Mutating a nanobody against a bacterial MIP18 family-like protein

The surface this nanobody covered on its target, a bacterial MIP18 family-like domain-containing protein, was made mostly of loops. It offered exposed backbone, acidic side chains and hydrophobic patches. Nothing was tested at the bench: all structures and outcomes here were computed.

Target sequence: MGVESDEQYRQGTGRMTDQVQNREESLREALRVVIDPEIGMNVVELGLIRGIEIHEDRAHITMIMTTPFCPYAPQLLEQVRRTAQEFLNLPTTIEMGLEMWDPSMMEDGAADDWGLF

Starting nanobody: EVQLVESGGGLVQPGGSLTLSCAASGFTFSSSRMAWYRQAPGKKRELVAYIFRFGLIIYMDSVKGRFTISRDNAKNSVYLQMNSLRAEDTAVYYCAKPAGPRFSTRAEKMGYWGQGTLVTVSS

Backbone model:
């Protein structure tokens, strides 16, 4: 029987919230395998993943494209959806967001190779 | 072997126009991004315009609204239409192709260059 008086300190509902945030961050890392075929950079560093909602029984992702006429947009959306669903082990849906992509949406450091700013 | 051949440079008066062409060979042109760079005497080579496969185009700020990059995949060619030319546009202009899939505007990350074509804007 283990020692229990100080170890019974509860890591309560705040730990549950941390688990949700930790899952979201881990999902973002998992999504870095998905490459935008126009740019050759991953969808996360480009800032294309605009929203992640993780619920107990499902997840939903909002994503945008660097250009409105990318012929691979349906395939890229499905690749992100599938990757997220496999990582989370939850039914996952995806939608295209309404924001116009701009280079300022990229992660810190990713725009360095763009040489403009 | 990748080859990029620029043409169309010359002497032009301020406010004038000039069209540069780059004929490409040795690779699948339609699958590649292409760019124009320029280098003025004593200056580093800098991006002018960059064209992607599916419609994304990037211009340096000083040429926006005056220069237009375009491509013709049937002719394996990329073009730079330069309007409202200024003395500071005087440079050797280079056609360029990246070596790898990841986008970068840094000249040292480009894999292939043409020999360049001189543009002189002078009265």
């Amino acid at each position: 029987m283990g020692v229990e008086s100080d170890e019974q300190y509860r890591q309560g509902t705040g730990r549950m919230t941390d688990q949700v945030q930790n899952r979201e961050e881990s999902l973002r890392e998992a999504l870095r395998v998905v490459i935008d075929p126009e740019i050759g950079m991953n969808v996360v560093e480009l800032g294309l993943i605009r929203g992640i909602e993780i619920h107990e029984d499902r997840a939903h992702i909002t994503m945008i494209m660097t250009t409105p006429f990318c012929p691979y947009a349906p395939q890229l959306l499905e690749q992100v959806r599938r990757t997220a669903q496999e990582f989370l082990n939850l039914p996952t849906t995806i939608e295209m967001g309404l924001e116009m992509w701009d280079p300022s949406m990229m992660e810190d450091g990713a725009a360095d190779d763009w040489g403009l700013f | 072997e990748v080859q990029l051949v620029e043409s169309g440079g010359g002497l032009v008066q301020p406010g004038g126009s000039l069209t540069l062409s780059c004929a490409a060979s040795g690779f699948t042109f339609s699958s590649s991004r292409m760019a124009w760079y320029r280098q003025a005497p004593g200056k580093k080579r800098e991006l002018v315009a960059y064209i992607f496969r599916f419609g994304l185009i990037i211009y340096m700020d000083s040429v926006k609204g005056r220069f237009t990059i375009s491509r013709d995949n049937a002719k394996n060619s990329v073009y730079l239409q330069m309007n409202s030319l200024r003395a500071e546009d005087t440079a050797v202009y280079y056609c360029a192709k990246p070596a790898g899939p990841r986008f970068s505007t840094r000249a040292e990350k480009m894999g292939y260059w043409g020999q360049g074509t001189l543009v002189t804007v002078s009265s």

Numbering runs sequentially along each chain and follows no antibody scheme. At the start, all three binder CDRs met the target loop from P37 to M41. CDR2 also reached target P71, Y72, W114 and L116, while CDR3 reached target E45 and the stretch from D113 to G115. Each variant was built on the best design so far, the current lead.

Variant 1. The mutation was F to Y at position 103 in CDR3, where phenylalanine lay against target I39 and W114 and shared a backbone hydrogen bond with I39. Carrying it, the binder was predicted to attach less firmly than the starting design. Tyrosine kept the bond and the W114 contact but lost the packing against I39, perhaps because its hydroxyl suited this greasy spot poorly.

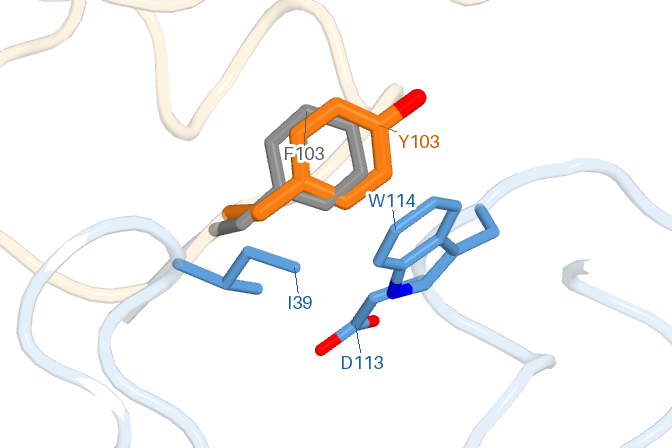
Binder F103Y, with the old side chain in gray, the new one in orange, and target I39, D113 and W114 in blue. These views use one predicted model apiece and draw its polar contacts as dashes; a bond that most other predictions lack is treated as absent in the text.

Variant 2. F to Y at position 54 came with T to I at position 105. Binder F54 had touched target E38, P71 and Y72, while T105 hydrogen-bonded to the target backbone from D113 to G115. The pair was predicted to bind more avidly and became the current lead. Tyrosine kept the same partners, and isoleucine traded side-chain hydrogen bonds for packing while retaining the backbone bond to D113. Either mutation could have supplied the gain.

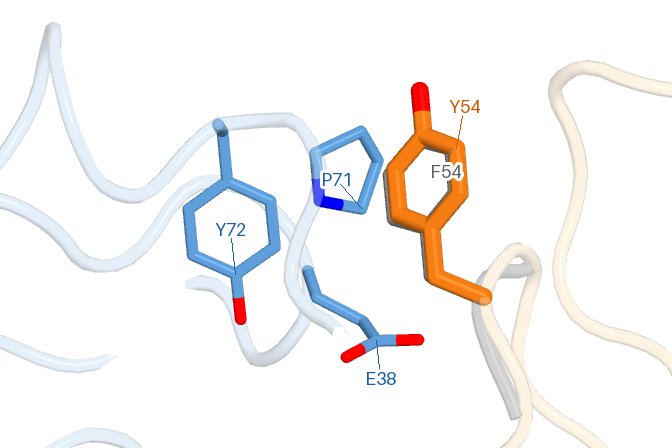
Binder F54Y beside target E38, P71 and Y72.

Variant 3. F to M at position 103 replaced the ring lying against target I39 and W114. In the model, this binder outbound the current lead, and it was carried forward. Methionine preserved those contacts. Nearby, binder R33 gained a bond to the target E38 backbone, F52 reached W114 and R53 settled against E38, although R102 lost a salt bridge to D113. A flexible hydrophobic chain may have let the loops seat better.

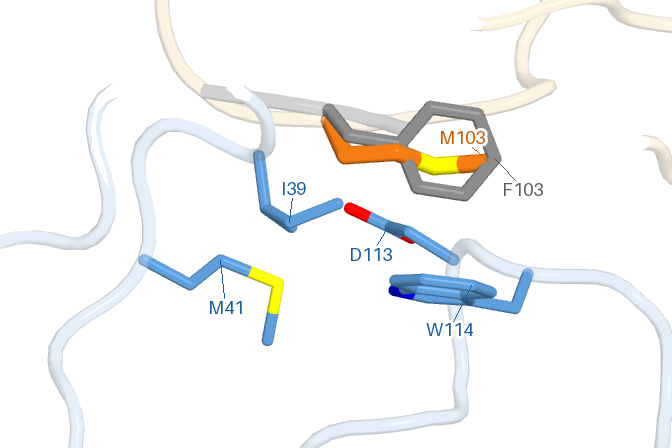
Binder F103M among target I39, M41, D113 and W114.

Variant 4. I to L at position 105 altered the side chain resting on target W114 and G115. Its computed standing was far below the current lead. Leucine lost G115, and the contacts of binder F52 with target W114 and binder R53 with target E38 also went. Since the two residues are isomers, the position of the branch probably mattered.

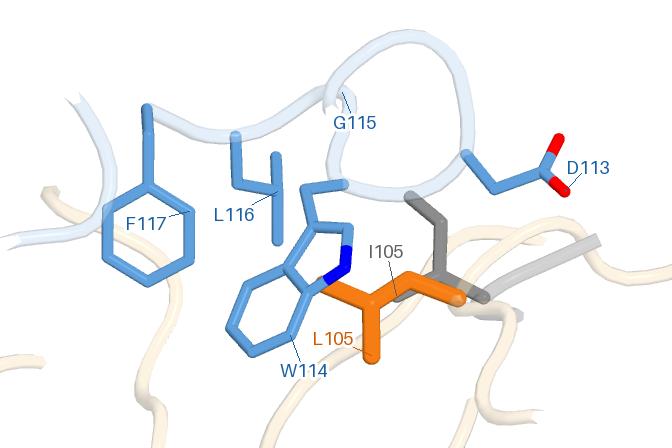
Binder I105L along target D113 to F117.

Variant 5. R to W at position 33 in CDR1 was paired with M to F at position 103. The arginine had bonded to the backbone of target E38 and I39, and the methionine touched I39 and W114. The prediction was much weaker binding. Phenylalanine kept the local contacts, but tryptophan found no stable partner. Undoing variant 3 presumably cost something, and losing the arginine's bonds likely added to it.

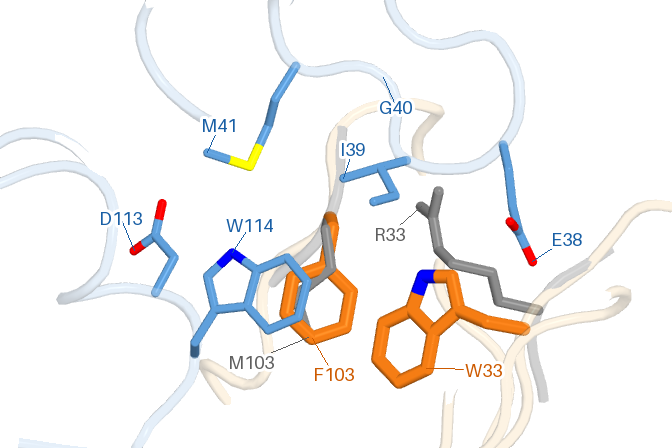
Binder R33W and M103F with target E38 to M41, D113 and W114.

Variant 6. I to Y at position 105 put a ring where isoleucine met target W114 and G115. The binder was expected to attach far less firmly. Tyrosine touched W114 and L116 but not G115, while binder F52 and L56 both came away from target W114. Its bulk may have disturbed the packing around that tryptophan.

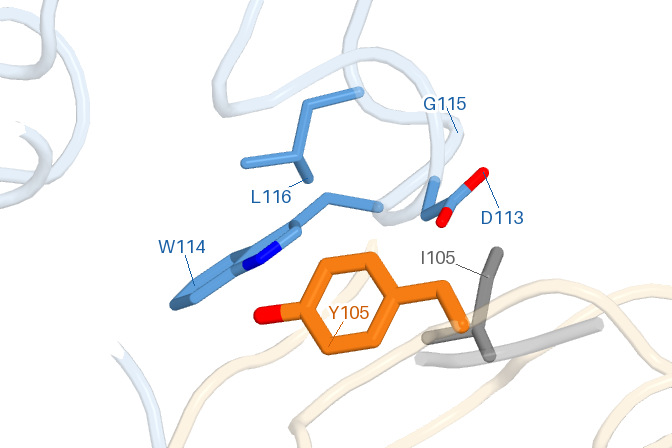
Binder I105Y beside target D113 to L116.

Variant 7. R to K at position 33 changed the group bonding to the backbone of target E38 and I39. This variant was predicted to bind less avidly than the current lead. Lysine rested against I39 without those hydrogen bonds, suggesting that positive charge alone could not replace the reach and geometry of arginine's guanidinium.

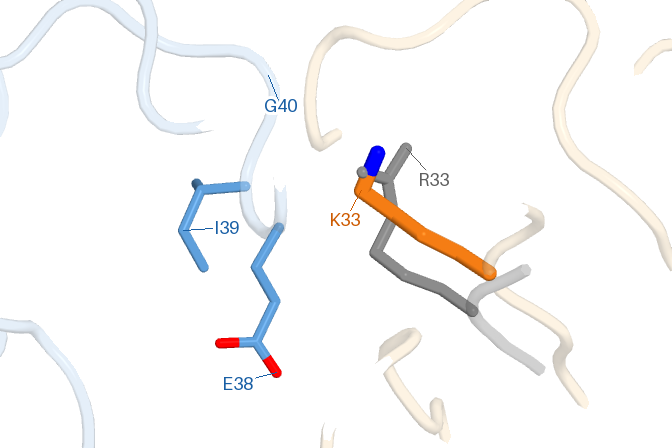
Binder R33K near target E38, I39 and G40.

Variant 8. P to Y at position 101 accompanied I to Y at position 105. The proline had only grazed target I39 and G40, and the isoleucine lay on W114 and G115. With both in place, the modelled binder fell far short of the current lead. Y101 reached target I35, P37 and G40, and Y105 covered D113 to G115, but binder F52 and L56 again lost W114. Y105 had already done badly alone, so all that could be said of Y101 was that it brought no rescue.

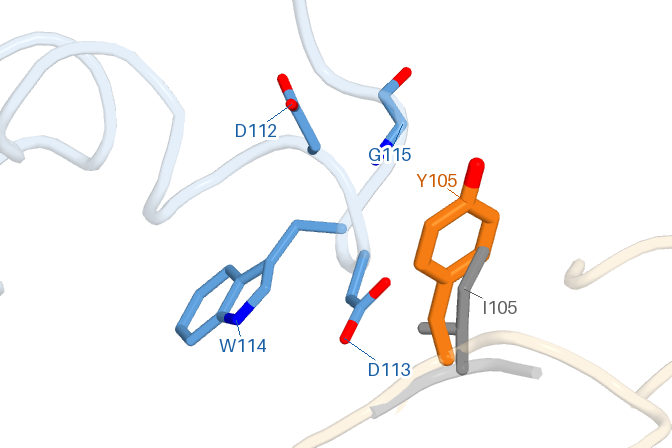
Binder I105Y along target D112 to G115.

Variant 9. I to H at position 105 placed a polar ring at the contact with target W114 and G115. By computation, it underperformed the current lead. Histidine both touched and hydrogen-bonded to target D113 through G115, while binder S104 lost its packing against D113. The bonds may have partly offset a poorer shape, which would explain a milder loss than with leucine or tyrosine.

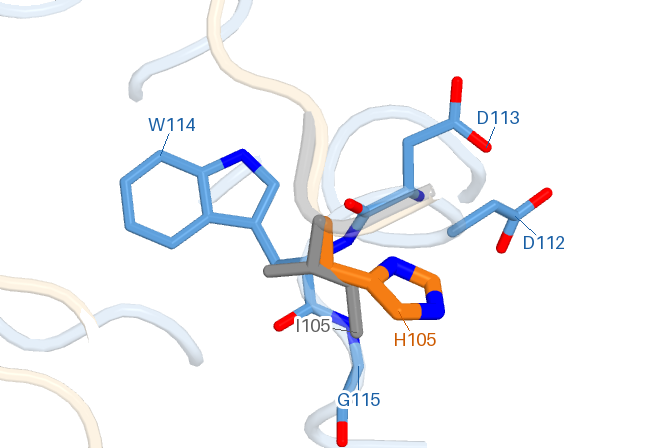
Binder I105H with target D112 to G115.

Variant 10. Y to R at position 54 replaced the CDR2 ring that leaned on target E38, P71 and Y72. Predicted binding weakened sharply. Arginine held E38 and P71 but lost Y72, and new salt bridges from binder R53 to target E38 and binder R102 to target D113 did not compensate. This patch seemed to prefer an aromatic face.

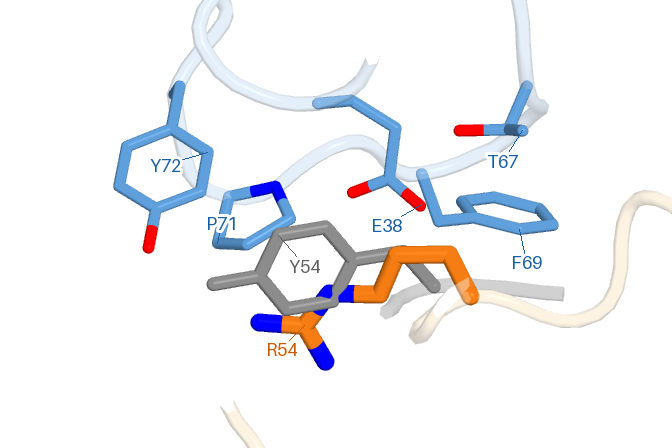
Binder Y54R among target E38, T67, F69, P71 and Y72.

Variant 11. R to H at position 53 changed a residue that lay against target E38 and bonded to it through its own backbone. Carrying histidine, the binder was predicted to hold much less firmly. Contact with E38 remained, but the backbone bonds from binder positions 53 and 54 were both gone. The short, rigid ring may have shifted CDR2 out of alignment.

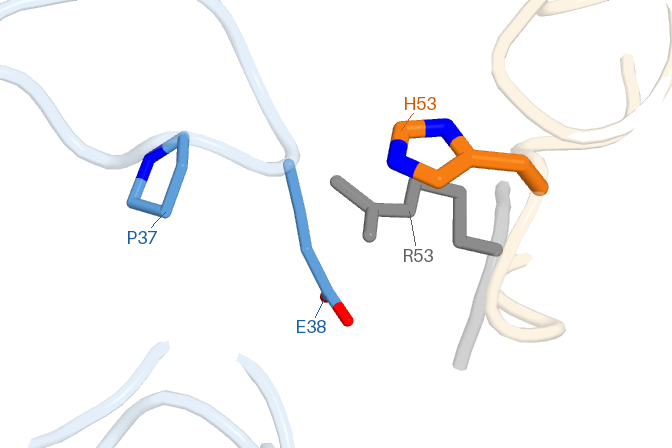
Binder R53H beside target P37 and E38.

Variant 12. R to K at position 102 altered the CDR3 residue that touched target M41 and formed a salt bridge with E45. The variant was expected to bind less avidly than the current lead. Lysine kept M41 but lost the bridge, plausibly because it is shorter and lacks arginine's forked end for pairing with a carboxylate.

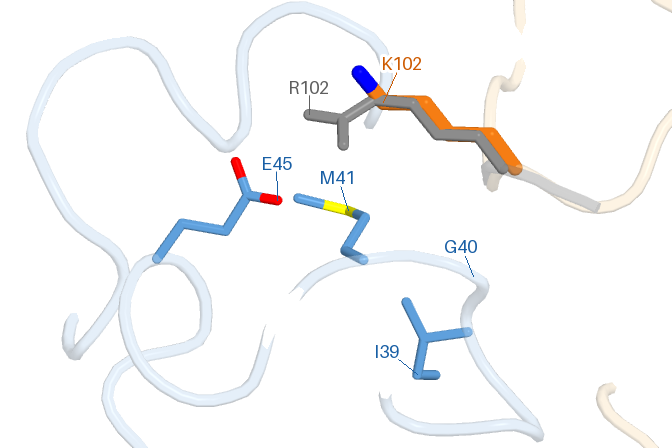
Binder R102K with target I39, G40, M41 and E45.

Variant 13. L to F at position 56 came with R to Y at position 106. The leucine had contacted target W101 and W114, and the arginine formed a salt bridge with D113. The modelled binder underperformed the current lead by a wide margin. Phenylalanine added target P103, and tyrosine bonded to the D112 backbone but gave up the bridge, which binder R102 picked up. Crowding or lost charge could have been responsible, but neither mutation was tried alone.

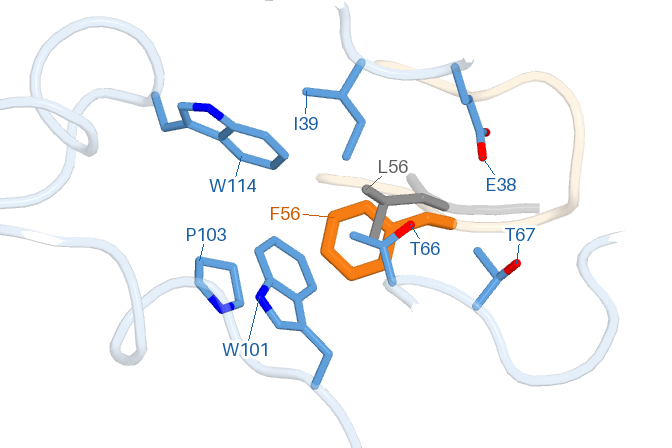
Binder L56F with target residues including W101, P103 and W114.

Variant 14. F to Y at position 52 added a hydroxyl to a ring nestled among target E38, I39 and W114. It ranked far below the current lead in predicted binding. The complex could not be modelled reliably, so no contacts were available to explain this. One possibility is that the site had no room for a polar tip.

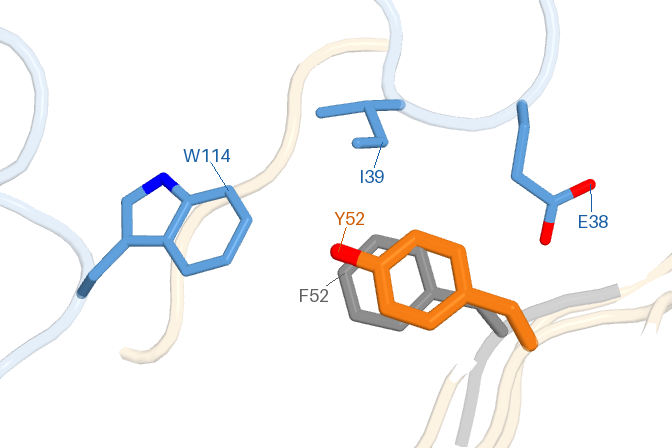
Binder F52Y with target E38, I39 and W114.

Variant 15. L to S at position 56 put a small polar residue where leucine met target W101 and W114. The mutation was predicted to weaken binding. Serine left both tryptophans for E38 and hydrogen bonds with T66. New contacts appeared elsewhere, including a salt bridge from binder K64 to target D102, but binder R33 lost its bond to E38 and F52 lost W114. The polar gains apparently did not repay the hydrophobic losses.

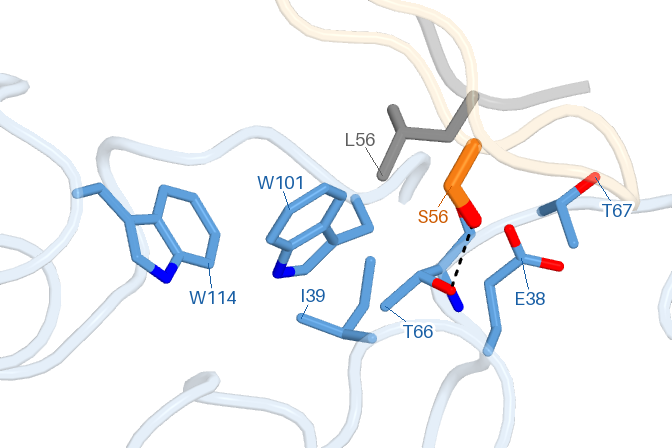
Binder L56S with target residues including E38, T66, W101 and W114.

Variant 16. I to F at position 58 enlarged a CDR2 side chain touching target W114. The binder was computed to attach less firmly. Phenylalanine reached target P103 and L116 as well, but binder F52 and L56 lost W114, so the ring may have gained its contacts at its neighbors' expense.

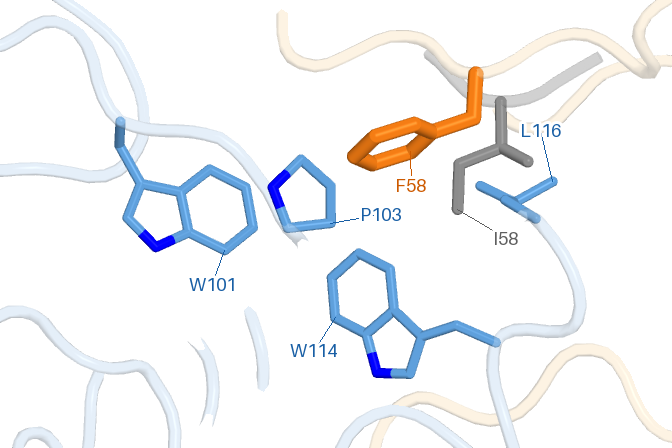
Binder I58F among target W101, P103, W114 and L116.

Variant 17. R to M at position 53 removed the charge from the residue lying against target E38. This variant was predicted to bind more avidly and became the current lead. Methionine kept both the packing and the backbone bond, so the contacts did not explain the gain. Taken with the histidine result, it suggested that a flexible, unbranched chain mattered here more than charge.

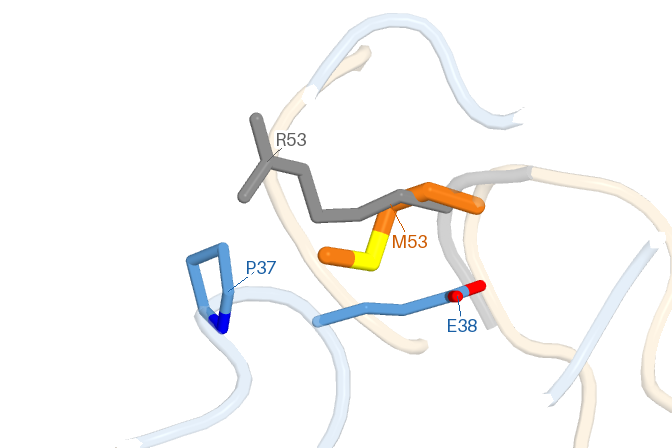
Binder R53M beside target P37 and E38.

Variant 18. R to Y at position 102 replaced the partner of target M41 and E45. With tyrosine in place, predicted binding fell far below the current lead. The ring still touched M41, as binder M103 now did too, but the E45 salt bridge vanished and binder R106 lost its packing against target D113. As with lysine, the missing bridge was a likely cause.

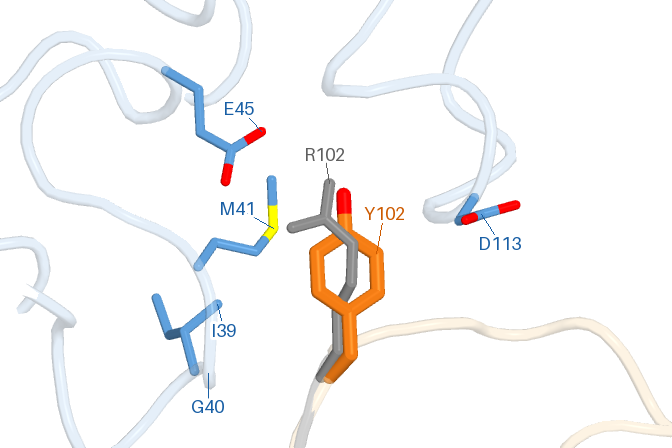
Binder R102Y with target I39, G40, M41, E45 and D113.

The best design overall was variant 17, which carried R to M at position 53, F to Y at 54, F to M at 103 and T to I at 105. It was predicted to bind far better than the starting nanobody, with a confidently modelled interface.

Final sequence: EVQLVESGGGLVQPGGSLTLSCAASGFTFSSSRMAWYRQAPGKKRELVAYIFMYGLIIYMDSVKGRFTISRDNAKNSVYLQMNSLRAEDTAVYYCAKPAGPRMSIRAEKMGYWGQGTLVTVSS

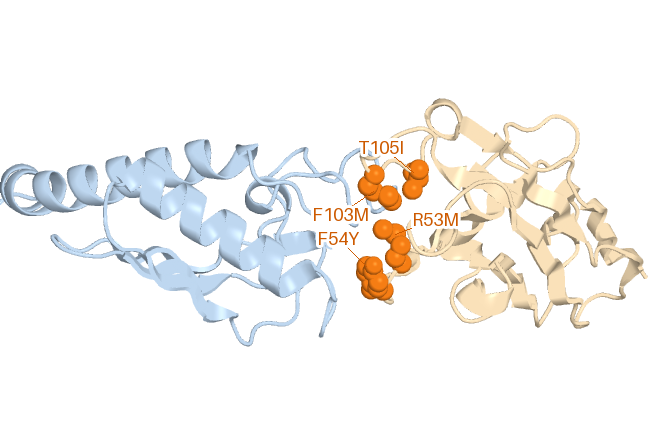
The final complex, with the target in pale blue, the binder in pale orange and the side chains that differ from the start as orange spheres.

For this target, the predictions favor a binder that grips the E38 and I39 loop while surrounding W114 with closely fitted hydrophobic side chains. On the binder, that means phenylalanine at 52, leucine at 56, isoleucine at 58, flexible methionine at 103 and a compact, beta-branched residue such as isoleucine at 105. They also favor a flexible chain such as methionine at binder 53 and an aromatic ring at 54, facing target P71 and Y72. The backbone bonds worth preserving run from binder 53 and 54 to target E38, from 103 to I39 and from 105 to D113.

Arginine is preferred at binder 33, for the target backbone, and at 102, for target E45, and lysine replaced neither. The predictions argue against hydroxyls on the rings at 52 and 103, leucine or rings at 105, histidine at 53, arginine at 54, serine at 56 and phenylalanine at 58. Extra contacts alone were a poor guide, since several variants gained some while loosening the fit around target E38 or W114, and their predicted binding fell.